The surface covered here belongs to a HAD-IA family hydrolase from Neptunomonas. It combines helices bearing hydrophobic side chains with neighboring loops rich in polar groups and prolines. The binder is a helical miniprotein of 76 residues. None of these designs has been made or assayed, so all structures and binding effects are predictions.

Target sequence: MTTPTRAAVLFDLDGTLLDSALDFHAIVNALLIEHNRSPVTYDFLKSEVSEGARAMLCHAFALPADNKLIEALLVELLARYETQVCDHAMMFPGMDELLLHLEAAGIPWGIVTNKPRRFSETILHKLALHSRCSVLVCPEDVTHTKPDPESLYLACRLTHTCTTSSIYIGDHLRDIDAGNRANMFTIGALYGYIRANENTATWNADHYVTDVEQIWPVIREQTGLNLCT

Starting binder: MIKNKKEFLKELYEEVAKTGTPKKGQMTTLRELLKEGKNKEELLELVESLSFFIFFGDTEALEKAKEIIKKIIEKN

Modelled complex:
């Protein structure tokens, strides 16, 4: 019996593993209330998250982008995020179940993100993921960030896994490019923060998912676990 | 009141690129710059681009922020 080549499952953080926009929703609602306006639902705000902070504020306040209040609110949103990282952010629905499947199967999972280590570590601790995450690779750990494959090579080295057997999951073209350049199997997370005019068909991912529950079957097939069950 | 806009914008960019967030005093200065009105649309584009990096790790937005600062400096 030969020892199978060991695989890792690596995730981008924001928009893939973590619904970080819940933090923006909380801050935007606080700003609305402070300006004598009714809060909005997350679903109402969600459509503008991928379009950026100004778009979110304009949508929530029903004001044009050149309004002086929007200008002030944009700066205030940035200022508040500094101290409120992961006060509300949670993993996407179904993500914890996916991580439990990986852990039960003995598949190391990790995070490869362009988000600075300080914030990424805060998030992992607040979500009680620090001891479960096999590797966290941040921009500080590499010379070249995604779409360069350097961070993915580093993640596989640190987990003692083979890049060509491993899987990278992300919600942006730069994630898919990084994974493809590393010769990894790539999964496009279409449930993430996709701009309205993005043509995801051109990303050349190996597979696409529209929700987290679709990921585990793909991993089982790709890693050969279907043959064991 | 902002004595060296060029130096401030470079320091802001470097701090965000290095640590992922502006320093608190930098946010105060940024508010003052926007209130003054000079280069306002470029400054708002800069804040927006920096926010994509801060929120999502969008390194393309960080590169755009660098280009915006260059444009502001060339205009002044």
């Amino acid at each position: 019996m030969t020892t199978p080549t060991r695989a890792a499952v690596l995730f981008d953080l924001d928009g893939t593993l973590l619904d970080s926009a819940l933090d923006f929703h909380a801050i935007v609602n606080a700003l609305l209330i402070e300006h004598n306006r009714s809060p909005v639902t997350y679903d109402f705000l969600k459509s503008e998250v991928s379009e950026g902070a100004r778009a979110m504020l304009c949508h929530a306040f029903a004001l044009p982008a050149d309004n002086k209040l929007i200008e002030a609110l944009l700066v205030e949103l940035l200022a508040r995020y500094e101290t409120q990282v992961c006060d509300h952010a949670m993993m996407f629905p179904g993500m914890d179940e996916l991580l439990l499947h990986l852990e039960a199967a003995g598949i190391p999972w990790g995070i490869v993100t362009n988000k600075p280590r300080r914030f990424s570590e805060t998030i992992l601790h607040k979500l009680a993921l620090h001891s479960r995450c096999s590797v966290l690779v941040c921009p500080e750990d590499v010379t070249h960030t995604k779409p360069d494959p350097e961070s993915l090579y580093l993640a596989c080295r640190l987990t003692h896994t083979c890049t060509t057997s491993s899987i990278y999951i992300g919600d942006h073209l730069r994630d898919i490019d990084a994974g493809n350049r590393a010769n990894m199997f790539t999964i496009g997370a279409l449930y993430g923060y996709i701009r309205a005019n993005e043509n995801t068909a051109t990303w050349n991912a190996d597979h696409y998912v529209t929700d987290v529950e679709q990921i585990w079957p793909v991993i089982r097939e790709q890693t050969g676990l279907n043959l064991c069950t | 009141m902002i004595k060296n806009k060029k130096e401030f914008l470079k320091e802001l960019y470097e701090e965000v690129a290095k640590t992922g967030t502006p320093k608190k005093g930098q946010m105060t200065t940024l508010r003052e710059l926007l209130k003054e009105g000079k280069n306002k649309e470029e400054l708002l584009e800069l804040v927006e681009s920096l926010s994509f990096f801060i929120f999502f790790g969008d390194t393309e937005a960080l590169e755009k922020a660098k280009e915006i600062i260059k444009k502001i400096i060339e205009k002044n």

Each mutant is built from, and compared with, the best design so far, called the reference.

## Mutant 1: Lys40 to Ala

Replacing Lys40 with Ala in the binder's third helix decreases predicted affinity. The lysine forms a salt bridge with the target's Glu71, although it also lies near the like charge of target Lys68. Alanine only grazes Glu71, and binder Phe53, Ile54 and Thr59 lose contacts with the target loop at Asn114 to Pro116. The salt bridge seems to be worth more than the repulsion costs.

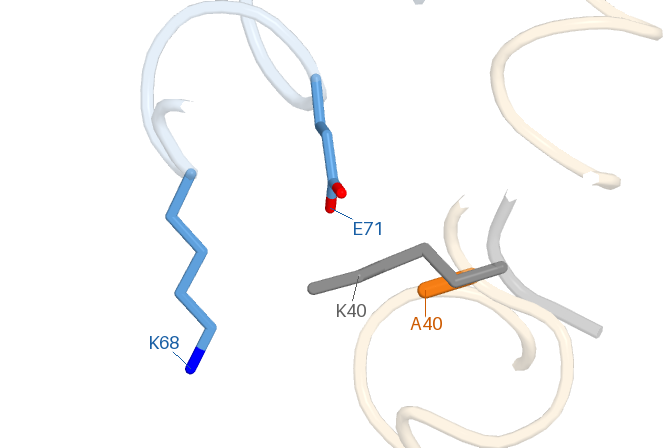
Lys40 to Ala beside target Lys68 and Glu71, with the old side chain gray, the new one orange and target residues blue. Each close-up shows one of several predicted models, with close polar atoms joined by dashes; the description keeps to bonds found in a majority of the models.

## Mutant 2: Gly20 to Val

With Gly20 changed to Val, predicted binding is much weaker. The glycine sits in a binder loop, brushing the target's Pro116 and Phe119. The mutant cannot be placed reliably on the target, so its contacts are unknown. A branched side chain may not fit here, or the loop may need a backbone shape that glycine allows.

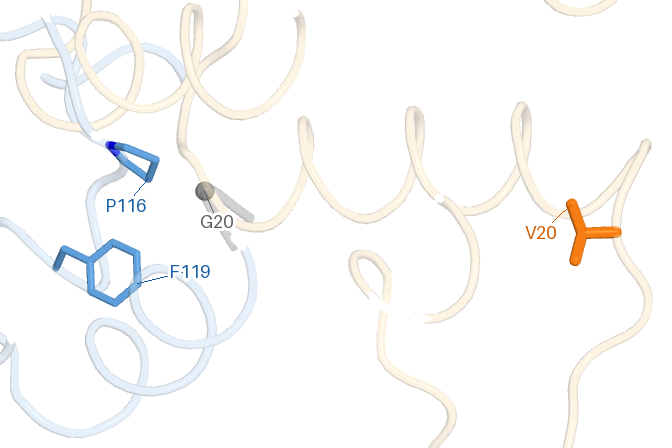
Gly20 to Val, laid onto the earlier design's pose, with target Pro116 and Phe119.

## Mutant 3: Leu44 to Ile

Leu44 to Ile, in the third helix, leaves predicted affinity about the same. Both side chains rest against the target's Glu71, suggesting that this contact is indifferent to where the chain branches. The reference keeps leucine.

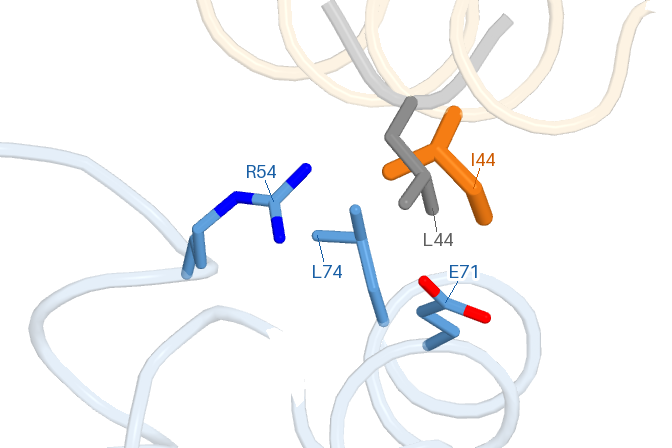
Leu44 to Ile near target Arg54, Glu71 and Leu74.

## Mutant 4: Glu60 to Gln

Computed binding hardly moves when Glu60 becomes Gln. Neither residue makes a lasting contact with the target from this position in the fourth helix, which probably explains why the charge matters little. Binder Met27 loses its contact with target Leu78 at no evident cost. The substitution is not kept.

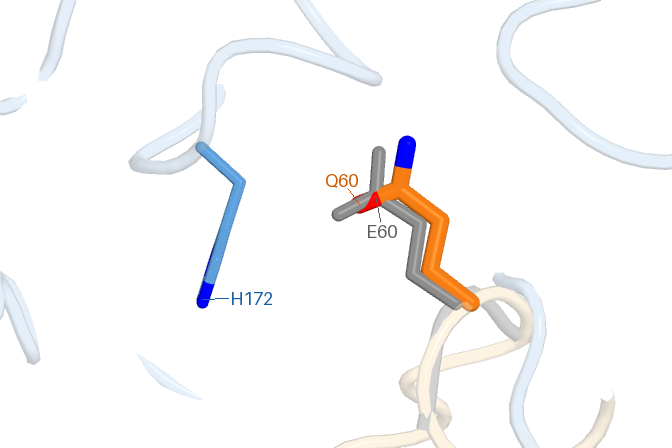
Glu60 to Gln, shown with target His172.

## Mutant 5: Asp58 to Tyr

The Asp58 to Tyr mutant is predicted to bind worse. From the loop after the third helix, the aspartate lies against the target's Arg174 and forms a salt bridge with it. Tyrosine has no charge to offer and finds no stable partner, so the lost pairing is the likely cause.

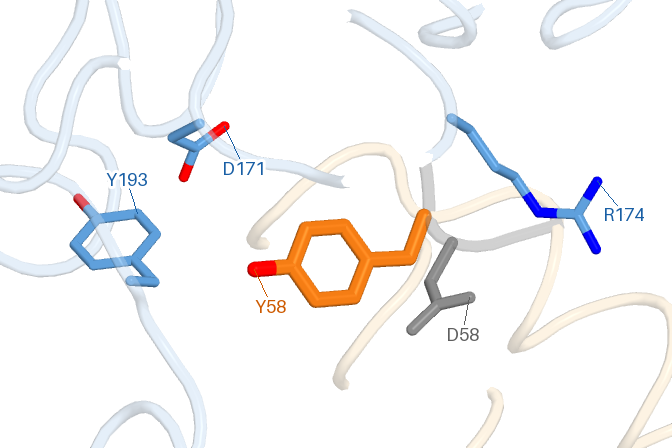
Asp58 to Tyr with target Asp171, Arg174 and Tyr193.

## Mutant 6: Gly57 to Glu

Changing Gly57 to Glu in the same loop lowers computed binding. Glycine lightly touches the target's Asn114, Lys115 and Arg174. Glutamate reaches much further, forming a salt bridge with target Lys146 and hydrogen bonds with Asp14, Thr113, Asn114 and Arg174.

However, its carboxylate ends up close to target Asp12, Asp14 and Asp175, and binder Thr59 loses its hydrogen bond to Asn114. Pushing a negative charge into an acidic cluster probably costs more than the added contacts return.

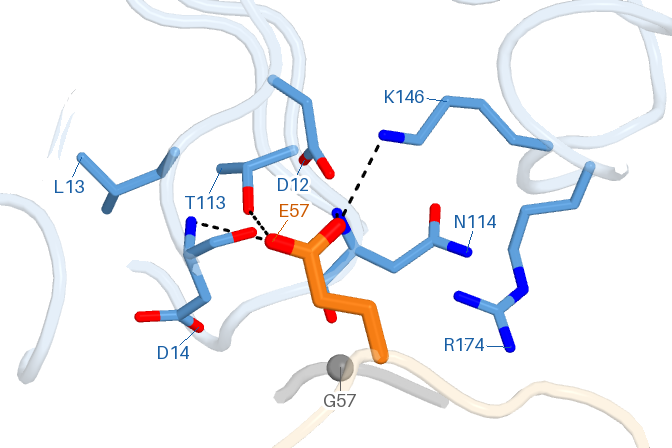
Glu replacing Gly57 among target Asp12, Asp14, Thr113, Asn114, Lys146 and Arg174.

## Mutant 7: Leu34 to Met and Phe52 to Val

Together, Leu34 to Met and Phe52 to Val sharply decrease predicted affinity. In the reference, Leu34 in the second helix just reaches the target's Val75, while Phe52 in the third lies over target Glu51 and Gly52. No dependable arrangement of the complex emerges for the mutant. Valine is a poor helix former and might disturb the third helix, but the effects of the two substitutions cannot be separated.

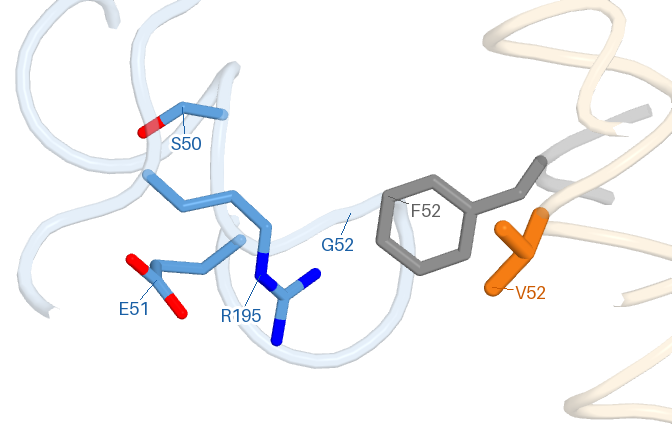
Phe52 to Val with target Ser50, Glu51, Gly52 and Arg195.

## Mutant 8: Val47 to Ala

Predicted binding is weaker after Val47 is shortened to Ala. This third-helix position touches the target's Leu74 both before and after, so the contacts alone do not explain the drop. Alanine presumably buries less of that hydrophobic surface.

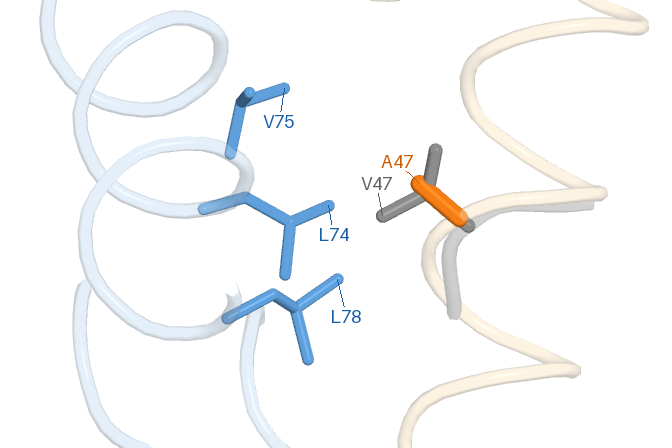
Val47 to Ala facing target Leu74, Val75 and Leu78.

## Mutant 9: Phe52 to Met

The Phe52 to Met mutant is predicted to bind about as well as the reference. The ring's contact with target Glu51 and Gly52 gives way to a glancing one with Ser50 and Gly52, and binder Ile54 loses its backbone hydrogen bond to target Lys115. The aromatic ring appears dispensable, but methionine brings no advantage and is not adopted.

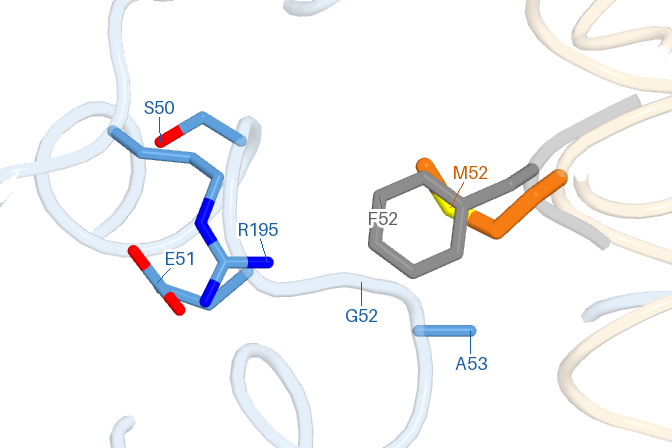
Phe52 to Met beside target Ser50, Glu51, Gly52 and Ala53.

## Mutant 10: Glu41 to Asp and Glu48 to Thr

Computed binding goes down with Glu41 to Asp and Glu48 to Thr, both in the third helix. Position 41 loses a faint contact with the target's Arg54. Glu48 hydrogen bonds to the backbone of that arginine, whereas the shorter threonine only skims Arg54 and Leu74. The missing hydrogen bond is a plausible cause, but neither substitution is tried alone, and contacts also shift elsewhere.

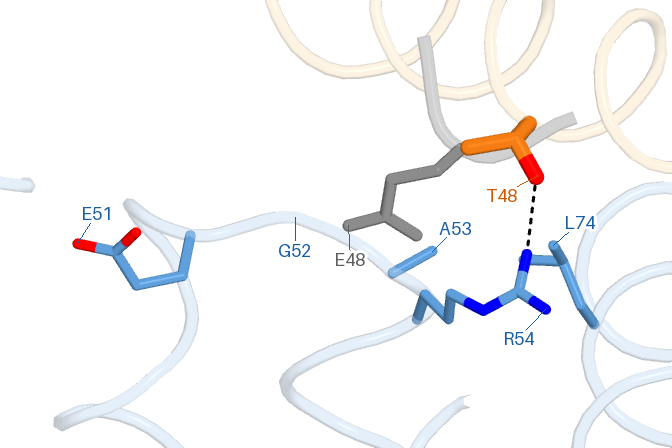
Glu48 to Thr near target Ala53, Arg54 and Leu74.

## Mutant 11: Phe53 to Met

Predicted affinity increases when Phe53, in the third helix, becomes Met. The ring sits against the target's Pro116, while methionine reaches Pro139. Nearby, binder Thr19 gains contact with target Glu140, Thr21 meets Pro116, and the backbone of Pro22 hydrogen bonds to target Arg118.

The flexible side chain may let this stretch of the binder settle closer, outweighing the contacts lost by binder Met27 and Thr59. This mutant becomes the reference.

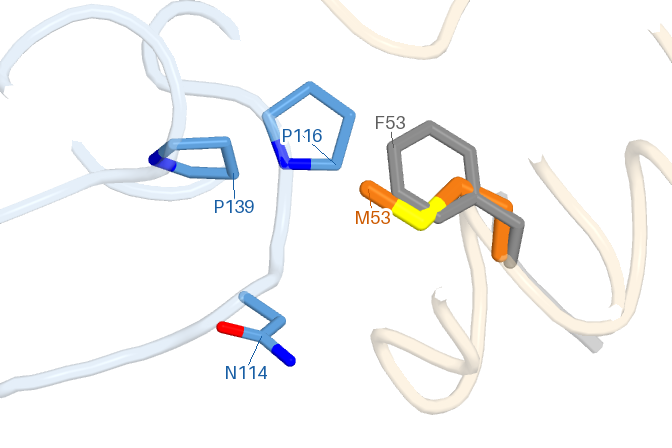
Phe53 to Met with target Asn114, Pro116 and Pro139.

## Mutant 12: Gly25 to Val

Gly25 to Val, in the second helix, makes predicted binding stronger. The contacts do not show why: glycine grazes the target's Glu82, valine stays clear of the target, and binder Met27 loses touch with target Ala79. Replacing a flexible glycine might steady the helix. Val25 joins Met53 in the reference.

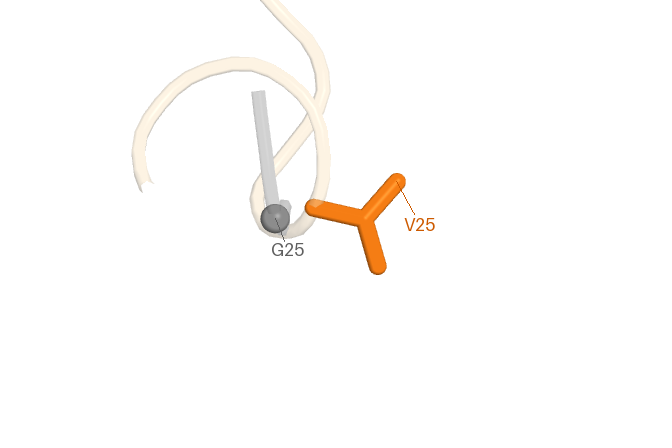
Gly25 to Val, with no target residue close enough to be drawn.

## Mutant 13: Met53 to Phe

When Met53 returns to Phe, the binder is predicted to bind far worse. In the current reference, methionine spans the target's Pro116 and Pro139, while phenylalanine reaches only Pro116. The contacts that binder Thr19, Thr21 and Pro22 gained with methionine also disappear, which suggests that they depend on how residue 53 is seated. Met53 stays.

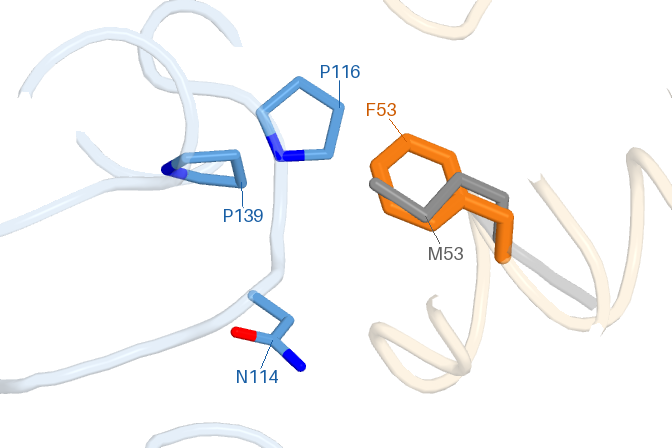
Met53 to Phe beside target Asn114, Pro116 and Pro139.

## Mutant 14: Phe52 to Asp and Met53 to Phe

Combining Phe52 to Asp with Met53 to Phe raises computed binding. Instead of lying over target Glu51 and Gly52, residue 52 now hydrogen bonds to the backbone of target Ala53. Binder Phe53 touches target Asn114, Pro116 and Pro139. Binder Ile54 gains contact with Pro116, and the backbone of Gly57 bonds to target Arg174, although a few contacts go, including the salt bridge from binder Arg31 to target Glu76.

This design differs from the previous mutant only at position 52, so Asp52 is what turns the result around when Phe53 is present. A small polar anchor may shift the helix enough for the ring to reach both prolines. Asp52 is not tried with Met53. Both substitutions enter the reference.

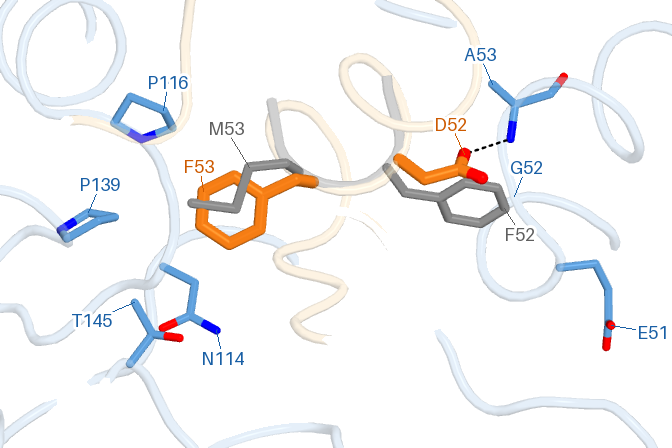
Phe52 to Asp and Met53 to Phe with target Gly52, Ala53, Asn114, Pro116 and Pro139.

## Mutant 15: Lys24 to Val

Substituting Val for Lys24 in the second helix decreases predicted affinity. Both residues make only marginal contact with the target's Glu82 and Arg118, while binder Met27 and Arg31 actually gain contacts, so the interface offers no clear explanation. Lysine's attraction to Glu82 or its greater helix propensity may matter, and it is retained.

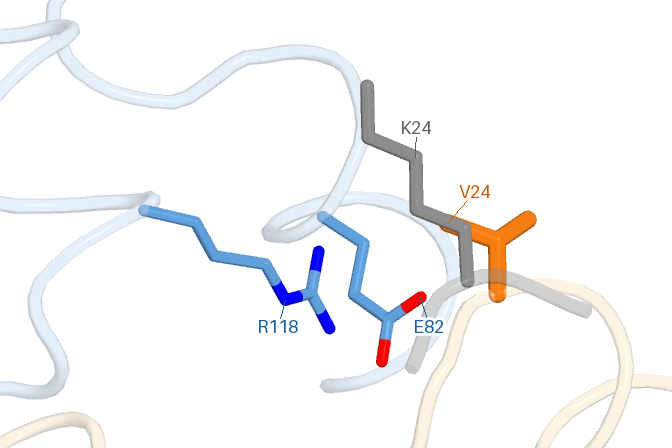
Lys24 to Val near target Glu82 and Arg118.

## The final design

Mutant 14 is the best overall, with a confidently modelled interface and far stronger predicted binding than the start. Because position 53 has returned to Phe, it differs from the start only by Gly25 to Val and Phe52 to Asp.

Final binder: MIKNKKEFLKELYEEVAKTGTPKKVQMTTLRELLKEGKNKEELLELVESLSDFIFFGDTEALEKAKEIIKKIIEKN

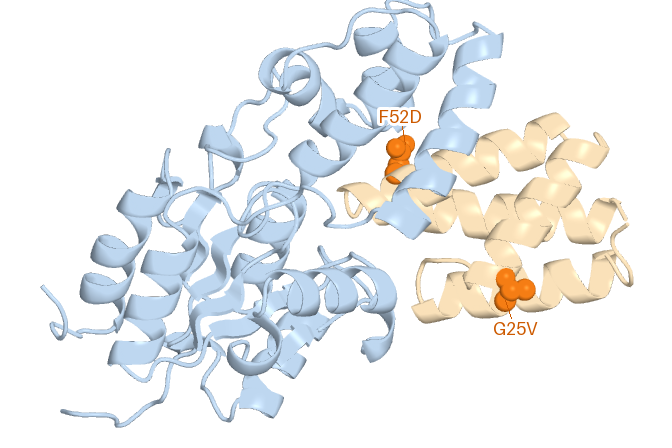
The final complex, with the target pale blue, the binder pale orange and side chains that differ from the start as orange spheres.

## What this target wants

The predictions favor a hydrophobic center on the binder's third helix. Ile54, Phe55 and Phe56, never varied here, together cover the target's Phe24, Val49, Leu77, Leu78, Tyr81 and Phe119. Binder Met27, Leu34 and Val47 extend the cover along target Val75 and Leu78, with valine preferred to alanine at 47. Position 53 does best with a hydrophobic side chain that reaches target Pro139 as well as Pro116: Met beside Phe52, or Phe beside Asp52.

Polar contacts surround this center. Binder Asp52 bonds to the backbone of target Ala53, Glu48 pairs with Arg54, Thr21 and Pro22 hold Arg118, and Gly57 and Thr59 bond to Asn114. The models also prefer valine at binder position 25, lysine at 24 and 40, and aspartate at 58, while positions 44 and 60 tolerate the conservative changes tried.

The predictions argue against valine in place of binder Gly20, and against glutamate at 57, where it meets the target's aspartates. They also disfavor Met34 with Val52, and Asp41 with Thr48. Positions 52 and 53 are best chosen together, since the same phenylalanine at 53 fares very differently depending on its neighbor.